Designing a minibinder against a STAS domain-containing protein

The target is a STAS domain-containing protein from Acidobacteriota.

Target sequence: MAKKPAASTQALSLEGDLDVFSIHLQWEKAQTLLTTLNGSAEVDLSAVGDLDLSGLQLLCALDRDLRSRGIAFKVVGAKPEWKTRFAPLGTAHLFEGGGA

Starting binder sequence: SLSEEELEEGHYDLAGPRLYEVLLELGRTPEAREVIVDELLDTLEGRPRAQEFLKKKMKENPEFYEAYKAVVERRRREQ

Predicted starting complex, target first:
């Protein structure tokens, strides 16, 4: 079980839509989380209106990259229906927070 | 706002190709592929040129094209 890092959580709040039409701009913003050196990273989706498959892919890409570096990744503020909607893709864990 | 053609040919190419490979990885089961197709068609509702581009891309992958046909058939039956 990963212990709580002493350093910090690097957080990013996204806003607007997280969808195929905005994903390249949202991806540029999200890449700031990839500068996290230790501890954990968090993205807050509470100000995000719509999330589509491209948005889900962005979250998967962040999760994969950060975890490969030993950095826990946590999604907060997501709408509960997104977890159910995308569950068949095996991504429900993304919406449960930074558990192992 | 961007024209429909720019969205279909320019921005999809810039944003889509990087993420398209991740979609292929998520589409490992027939159910997952149909969810992906359903979501893409919902996103592109009202955008016929983008829908034609999607169909072209789905034809490049037989498993996704089977899912595409199944979703279109299901939607037609539910009308």
């Amino acid at each position: 079980m990963a212990k709580k890092p002493a350093a910090s959580t690097q957080a990013l709040s996204l806003e607007g839509d997280l969808d195929v039409f905005s994903i390249h701009l949202q991806w540029e913003k999200a890449q700031t989380l990839l500068t996290t050196l230790n501890g954990s990273a968090e993205v807050d989706l509470s100000a995000v209106g719509d999330l589509d498959l491209s948005g889900l892919q962005l979250l998967c890409a962040l999760d994969r990259d950060l975890r490969s570096r030993g950095i826990a990744f946590k999604v907060v503020g997501a709408k509960p229906e997104w977890k159910t909607r995308f569950a068949p893709l095996g991504t429900a864990h993304l919406f449960e927070g930074g558990g192992a | 706002s961007l024209s429909e053609e720019e969205l279909e040919e320019g921005h999809y190419d810039l944003a889509g190709p990087r993420l398209y490979e991740v979609l292929l990885e998520l589409g490992r089961t027939p159910e997952a592929r149909e969810v992906i197709v359903d979501e893409l068609l919902d996103t592109l509702e009202g955008r016929p040129r983008a829908q034609e581009f999607l169909k072209k891309k789905m034809k490049e992958n037989p498993e996704f094209y089977e899912a595409y046909k199944a979703v279109v058939e299901r939607r037609r039956r539910e009308q």

All structures and changes in binding described here are computed predictions, and none has been tested by experiment.

The first variant, L19V, shortens a side chain in the binder's third helix, where Leu19 rests against target Gln57. The modelled interaction is about as strong as before, so the starting design is kept. Val19 still reaches Gln57, which suggests that a smaller hydrophobic residue can do the same job.

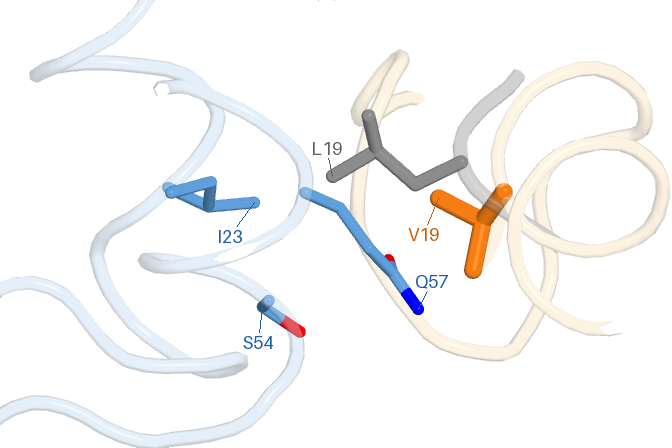
The L19V site, with the old side chain in gray, the new one in orange, and target Ile23, Ser54 and Gln57 in blue. The close-ups each come from a single predicted structure, whose polar contacts are dashed; the discussion ignores those that don't recur across predictions.

One turn along the helix, L23I replaces a leucine that touches target Leu53 and Gln57. This makes little difference to the modelled interaction, and the mutation is set aside. Ile23 keeps the contact with Gln57 and loses the one with Leu53, apparently an affordable loss when the side chain remains equally large and nonpolar.

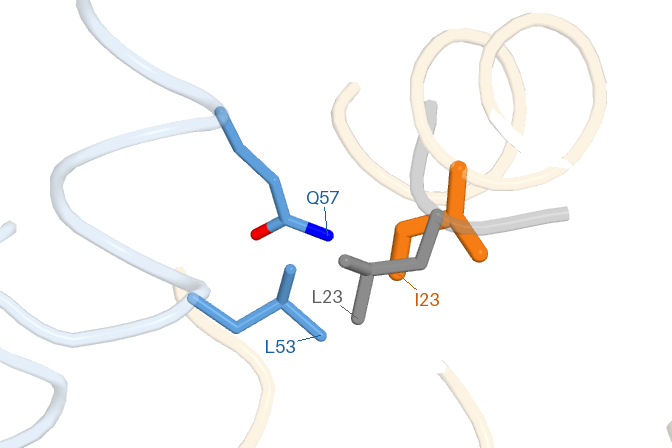
The L23I mutation beside target Leu53 and Gln57.

R47A trims a binder loop arginine that lies against target Phe21. Predicted binding holds steady, and Arg47 stays. The alanine has no lasting contact with the target, but binder Leu2 now meets Phe21 and may compensate.

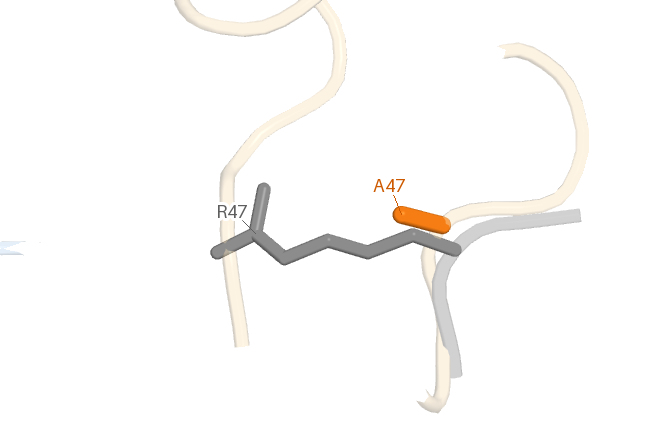
The R47A site, with the old binder superimposed on the new pose and no target residue near enough to draw.

In the binder's fourth helix, T43Q puts a longer polar side chain in place of a threonine that touches target Val20. The modelled interaction gets stronger, and this variant becomes the best design so far. Gln43 keeps the Val20 contact, lies against target Asp52, and forms hydrogen bonds with both Asp52 and Ser54. Its extra length probably brings the amide within reach of these polar partners while its methylene groups still cover the valine.

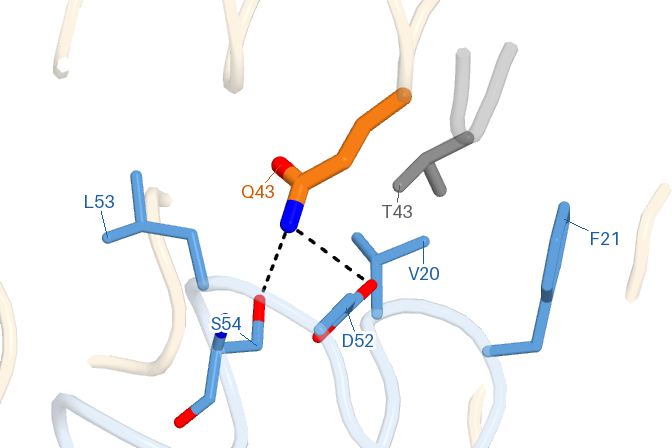
The T43Q mutation among target Val20, Phe21, Asp52, Leu53 and Ser54.

With Gln43 carried forward, L2D introduces a negative charge near the binder's amino terminus, where the backbone of Leu2 forms a hydrogen bond with the backbone of target Phe21. The modelled interaction is essentially unchanged, and the mutation is not adopted. Asp2 makes no persistent contact, so the attachment of this end of the chain seems to contribute little.

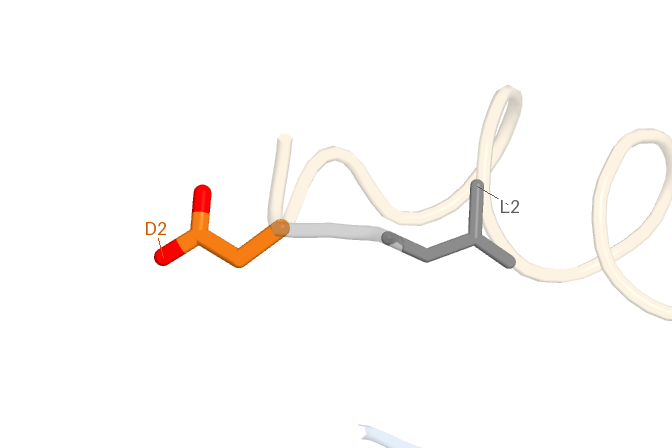
The L2D site, with the earlier binder overlaid on the new pose and no target residue in drawing range.

L23N places a small amide where binder Leu23 meets target Leu53 and Gln57. The modelled interaction weakens, and leucine is retained. Asn23 forms a hydrogen bond with Gln57 but gives up the leucine's packing, and binder Arg18 also loses contact with target Trp27. The new bond probably cannot repay the loss of nonpolar surface, since an amide must shed water to make it.

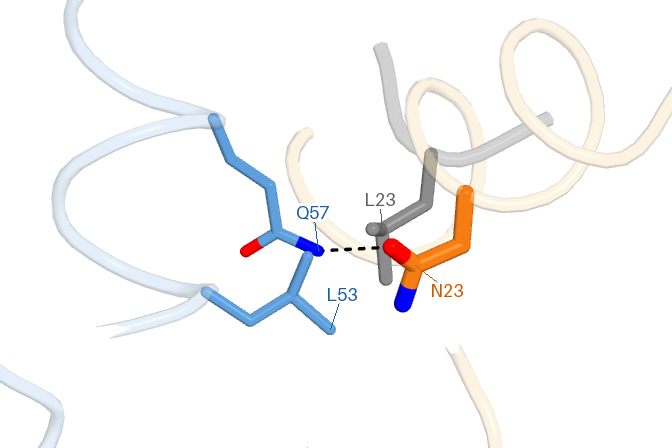
The L23N mutation with target Leu53 and Gln57.

L23K exchanges the same leucine, the neighbor of target Leu53 and Gln57, for a long, positively charged residue. The result is a weaker modelled interaction than that of the best design so far. Lys23 touches only Gln57. Isoleucine also loses Leu53 without an evident penalty, so the likelier problem is placing a charged, flexible side chain in a site suited to a hydrophobic one.

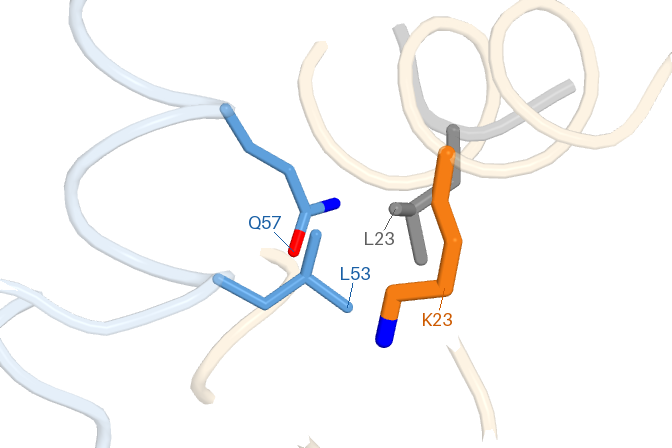
The L23K mutation next to target Leu53 and Gln57.

E25K reverses a charge in the binder's third helix, where Glu25 lies along target Arg64 and forms a salt bridge with it. The modelled interaction becomes much weaker, and the variant is dropped. No reliable bound arrangement is predicted, so the contacts of Lys25 cannot be described. A plausible cause is that attraction to Arg64 has turned into repulsion.

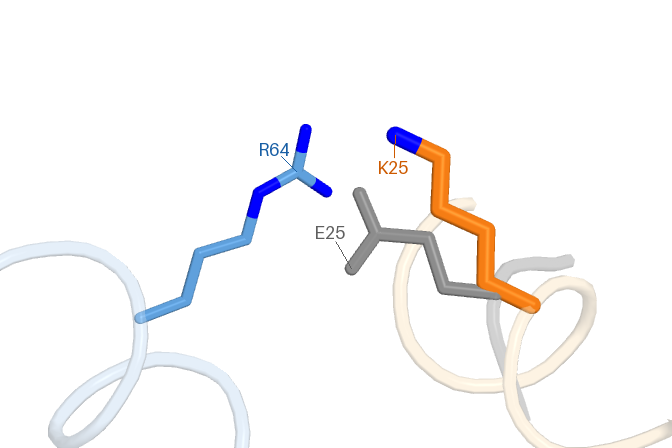
The E25K mutation and target Arg64.

G16N adds a side chain to the loop between the binder's second and third helices, where Gly16 has no consistent contact with the target. The modelled interaction gets much stronger, making T43Q+G16N the best design so far. Asn16 itself only grazes target Trp27. Elsewhere, binder Tyr12 gains contacts with target Ile23 and His24, and binder Leu7 moves from target Phe21 to His24. The benefit may therefore be indirect: asparagine is less flexible than glycine and could favor a loop shape that seats the preceding helices against the target.

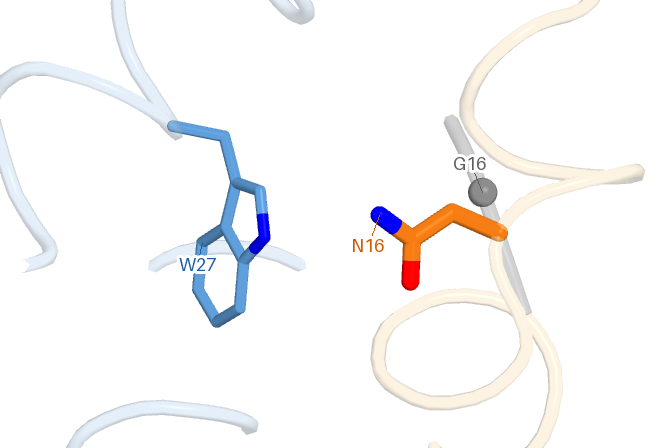
The G16N mutation near target Trp27.

On this double mutant, D13L alters the binder's second helix. Asp13 touches target Ser54 and Gln57, with a hydrogen bond to the serine and a backbone hydrogen bond to the glutamine. The modelled interaction gets weaker, so the leucine is rejected. Leu13 contacts target Val20 instead, and both hydrogen bonds disappear. Its bulk may prevent the close approach that the backbone bond requires.

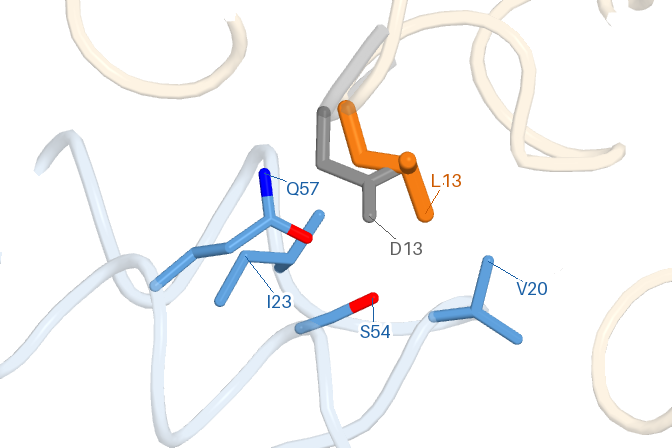
The D13L mutation with target Val20, Ile23, Ser54 and Gln57.

L26G removes the side chain of Leu26, which sits in the binder's third helix against target Cys60. A large weakening of the modelled interaction follows, and Leu26 is kept. Gly26 merely brushes target Leu89, and a new contact between binder Glu21 and target Arg64 does not make up the difference. Glycine probably leaves a gap in the hydrophobic packing and may also destabilize the helix.

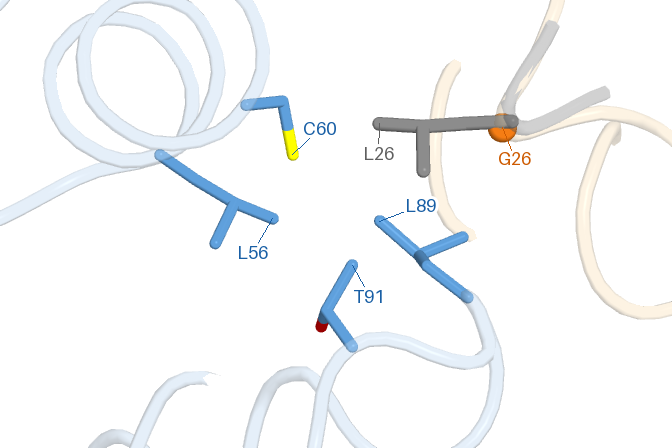
The L26G site among target Leu56, Cys60, Leu89 and Thr91.

In the binder loop that follows, R28L replaces an arginine in marginal contact with target Leu89. The modelled interaction neither gains nor loses appreciably, and Arg28 remains. Leu28 finds no steady partner, while binder Leu7 loses its contact with target His24. A hydrophobic residue seems to offer little at a position so peripheral to the interface.

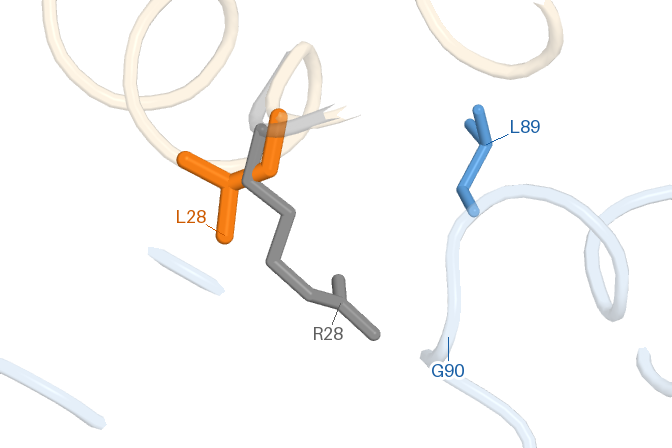
The R28L mutation near target Leu89 and Gly90.

L23T substitutes a short, hydroxyl-bearing side chain for the binder leucine that contacts target Leu53 and Gln57. This weakens the modelled interaction and is not carried forward. Thr23 forms a hydrogen bond with Gln57, but the leucine's packing is gone, as are the backbone hydrogen bonds from binder Asp13 and Leu19 to Gln57. Taken with the isoleucine, asparagine and lysine variants, the result suggests that binder position 23 needs nonpolar bulk more than a hydrogen bond.

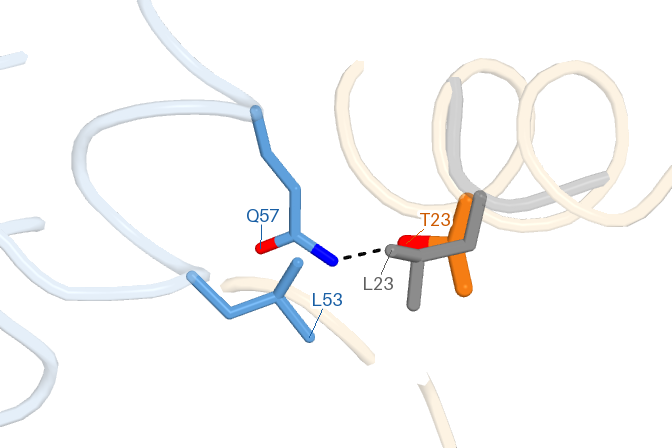
The L23T mutation alongside target Leu53 and Gln57.

Y12I takes an aromatic ring out of the binder's second helix, where Tyr12 spans target Ile23, His24 and Trp27. The modelled interaction loses strength, so tyrosine stays. Ile12 still touches Ile23 and His24 of the target but misses Trp27, and binder Leu7 parts from His24. Hydrophobic character alone appears insufficient here, perhaps because it takes the reach of a ring to cover the whole patch.

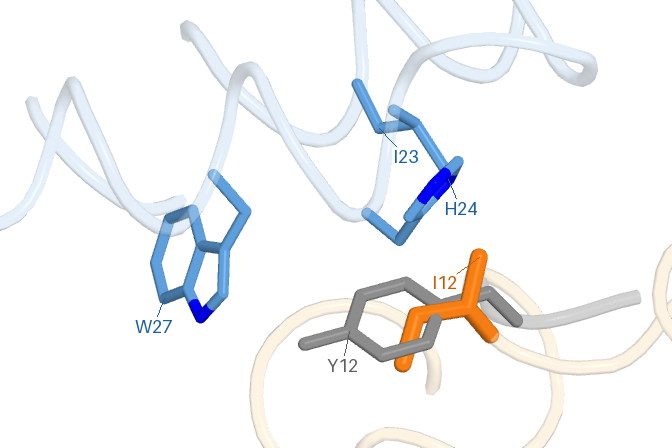
The Y12I mutation with target Ile23, His24 and Trp27.

L19N makes binder position 19 polar. In the best design so far, Leu19 lies against target Trp27 and Gln57 and makes a backbone hydrogen bond to the latter. The modelled interaction is far weaker, and the variant is discarded. Asn19 retains only the backbone bond. Binder Val35 gains a contact with target Pro88, but binder Leu7 and Tyr12 lose target His24 and Trp27, respectively, and binder Asp13 loses its backbone bond to Gln57. Since valine is tolerated in the starting design, a hydrophobic side chain here probably supports this whole region of the interface.

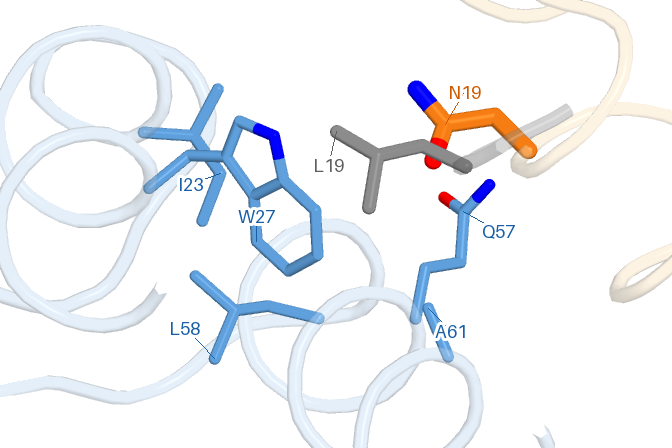
The L19N mutation amid target Ile23, Trp27, Gln57, Leu58 and Ala61.

At the adjacent binder position, R18H replaces an arginine that leans on target Trp27 and forms a salt bridge with target Asp65. The strength of the modelled interaction stays about level, and Arg18 is retained. His18 loses the salt bridge but still touches Trp27 and makes a backbone hydrogen bond to target Arg64. Covering the tryptophan may matter more than pairing charges, or the backbone bond may offset the loss.

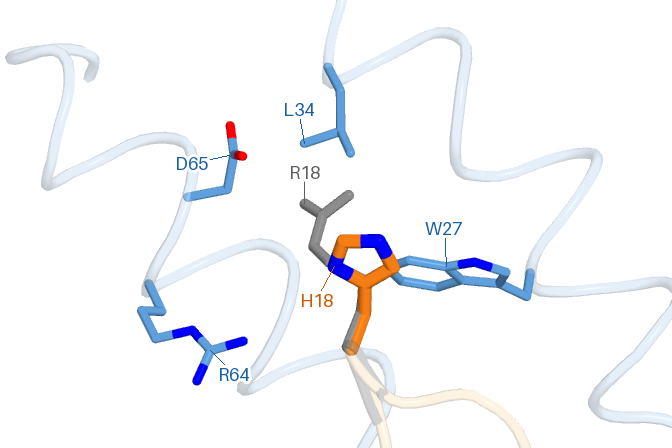
The R18H mutation with target Trp27, Leu34, Arg64 and Asp65.

E21W introduces a large aromatic residue into the binder's third helix, where Glu21 forms a salt bridge with target Arg64. There is no clear change in the modelled interaction, and glutamate is kept. Trp21 makes only glancing contact with Arg64. This salt bridge appears dispensable, possibly because binder Glu25 is available to pair with the same arginine.

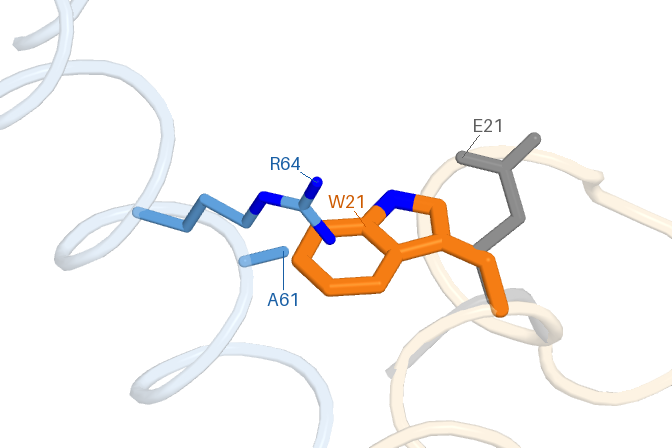
The E21W mutation beside target Ala61 and Arg64.

D13A reduces the side chain of binder Asp13, a residue that touches and hydrogen-bonds to target Ser54 and Gln57, to a methyl group. The modelled interaction gets stronger, and the mutation is adopted. Ala13 keeps only the backbone hydrogen bond to Gln57, so the contacts alone do not explain the gain. Alanine favors helices and may avoid the cost of partly burying a charge, while its small size could preserve the backbone bond that leucine loses.

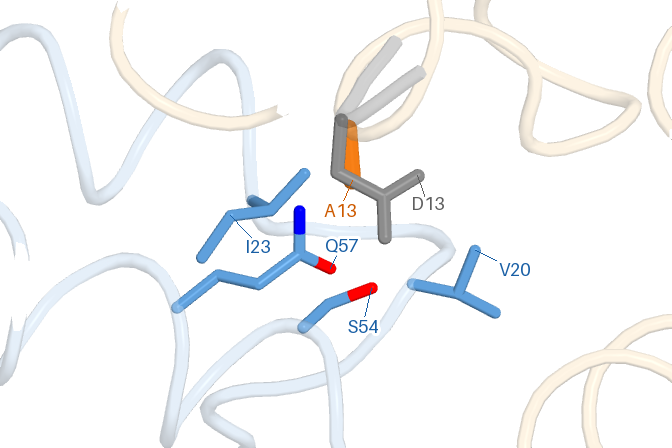
The D13A mutation with target Val20, Ile23, Ser54 and Gln57.

The best design overall is T43Q+G16N+D13A, whose modelled interaction is much stronger than that of the starting design and whose interface is predicted with confidence.

Final binder sequence: SLSEEELEEGHYALANPRLYEVLLELGRTPEAREVIVDELLDQLEGRPRAQEFLKKKMKENPEFYEAYKAVVERRRREQ

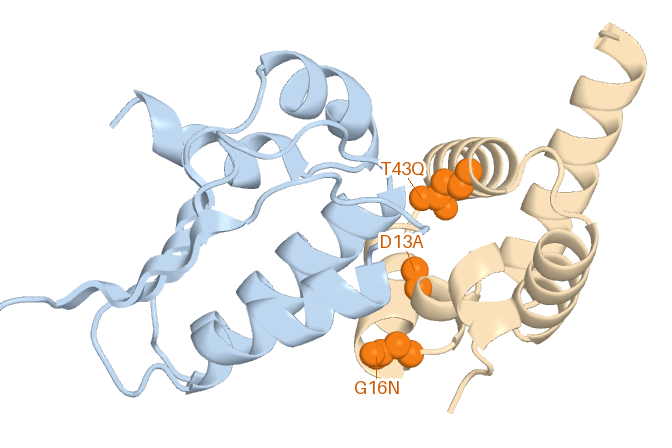
The final complex, with the target in pale blue, the binder in pale orange, and side chains that differ from the start as orange spheres.

Against this target, the predictions favor a binder with a hydrophobic face on its third helix. Binder Leu19 covers target Trp27 and Gln57, Leu23 meets target Leu53 and Gln57, and Leu26 meets target Cys60. Similar aliphatic residues are tolerated at positions 19 and 23. Around this core, the models favor an aromatic residue at binder position 12 to reach target Trp27, an acidic one at 25 to pair with target Arg64, and a long polar one, glutamine, at 43 to bond with target Asp52 and Ser54. They also prefer a small alanine at binder position 13 and asparagine over glycine at 16, although neither side chain makes much direct contact. Binder Val22, Val35, Ile36, Glu39 and Leu40 add further contacts, but no variant tests them.

The predictions argue against polar residues at binder positions 19 and 23, a positive charge at 25, glycine at 26, a bulky leucine at 13, and loss of the ring at 12. They are largely indifferent to the substitutions tried at binder positions 2, 18, 21, 28 and 47, even where a salt bridge is lost.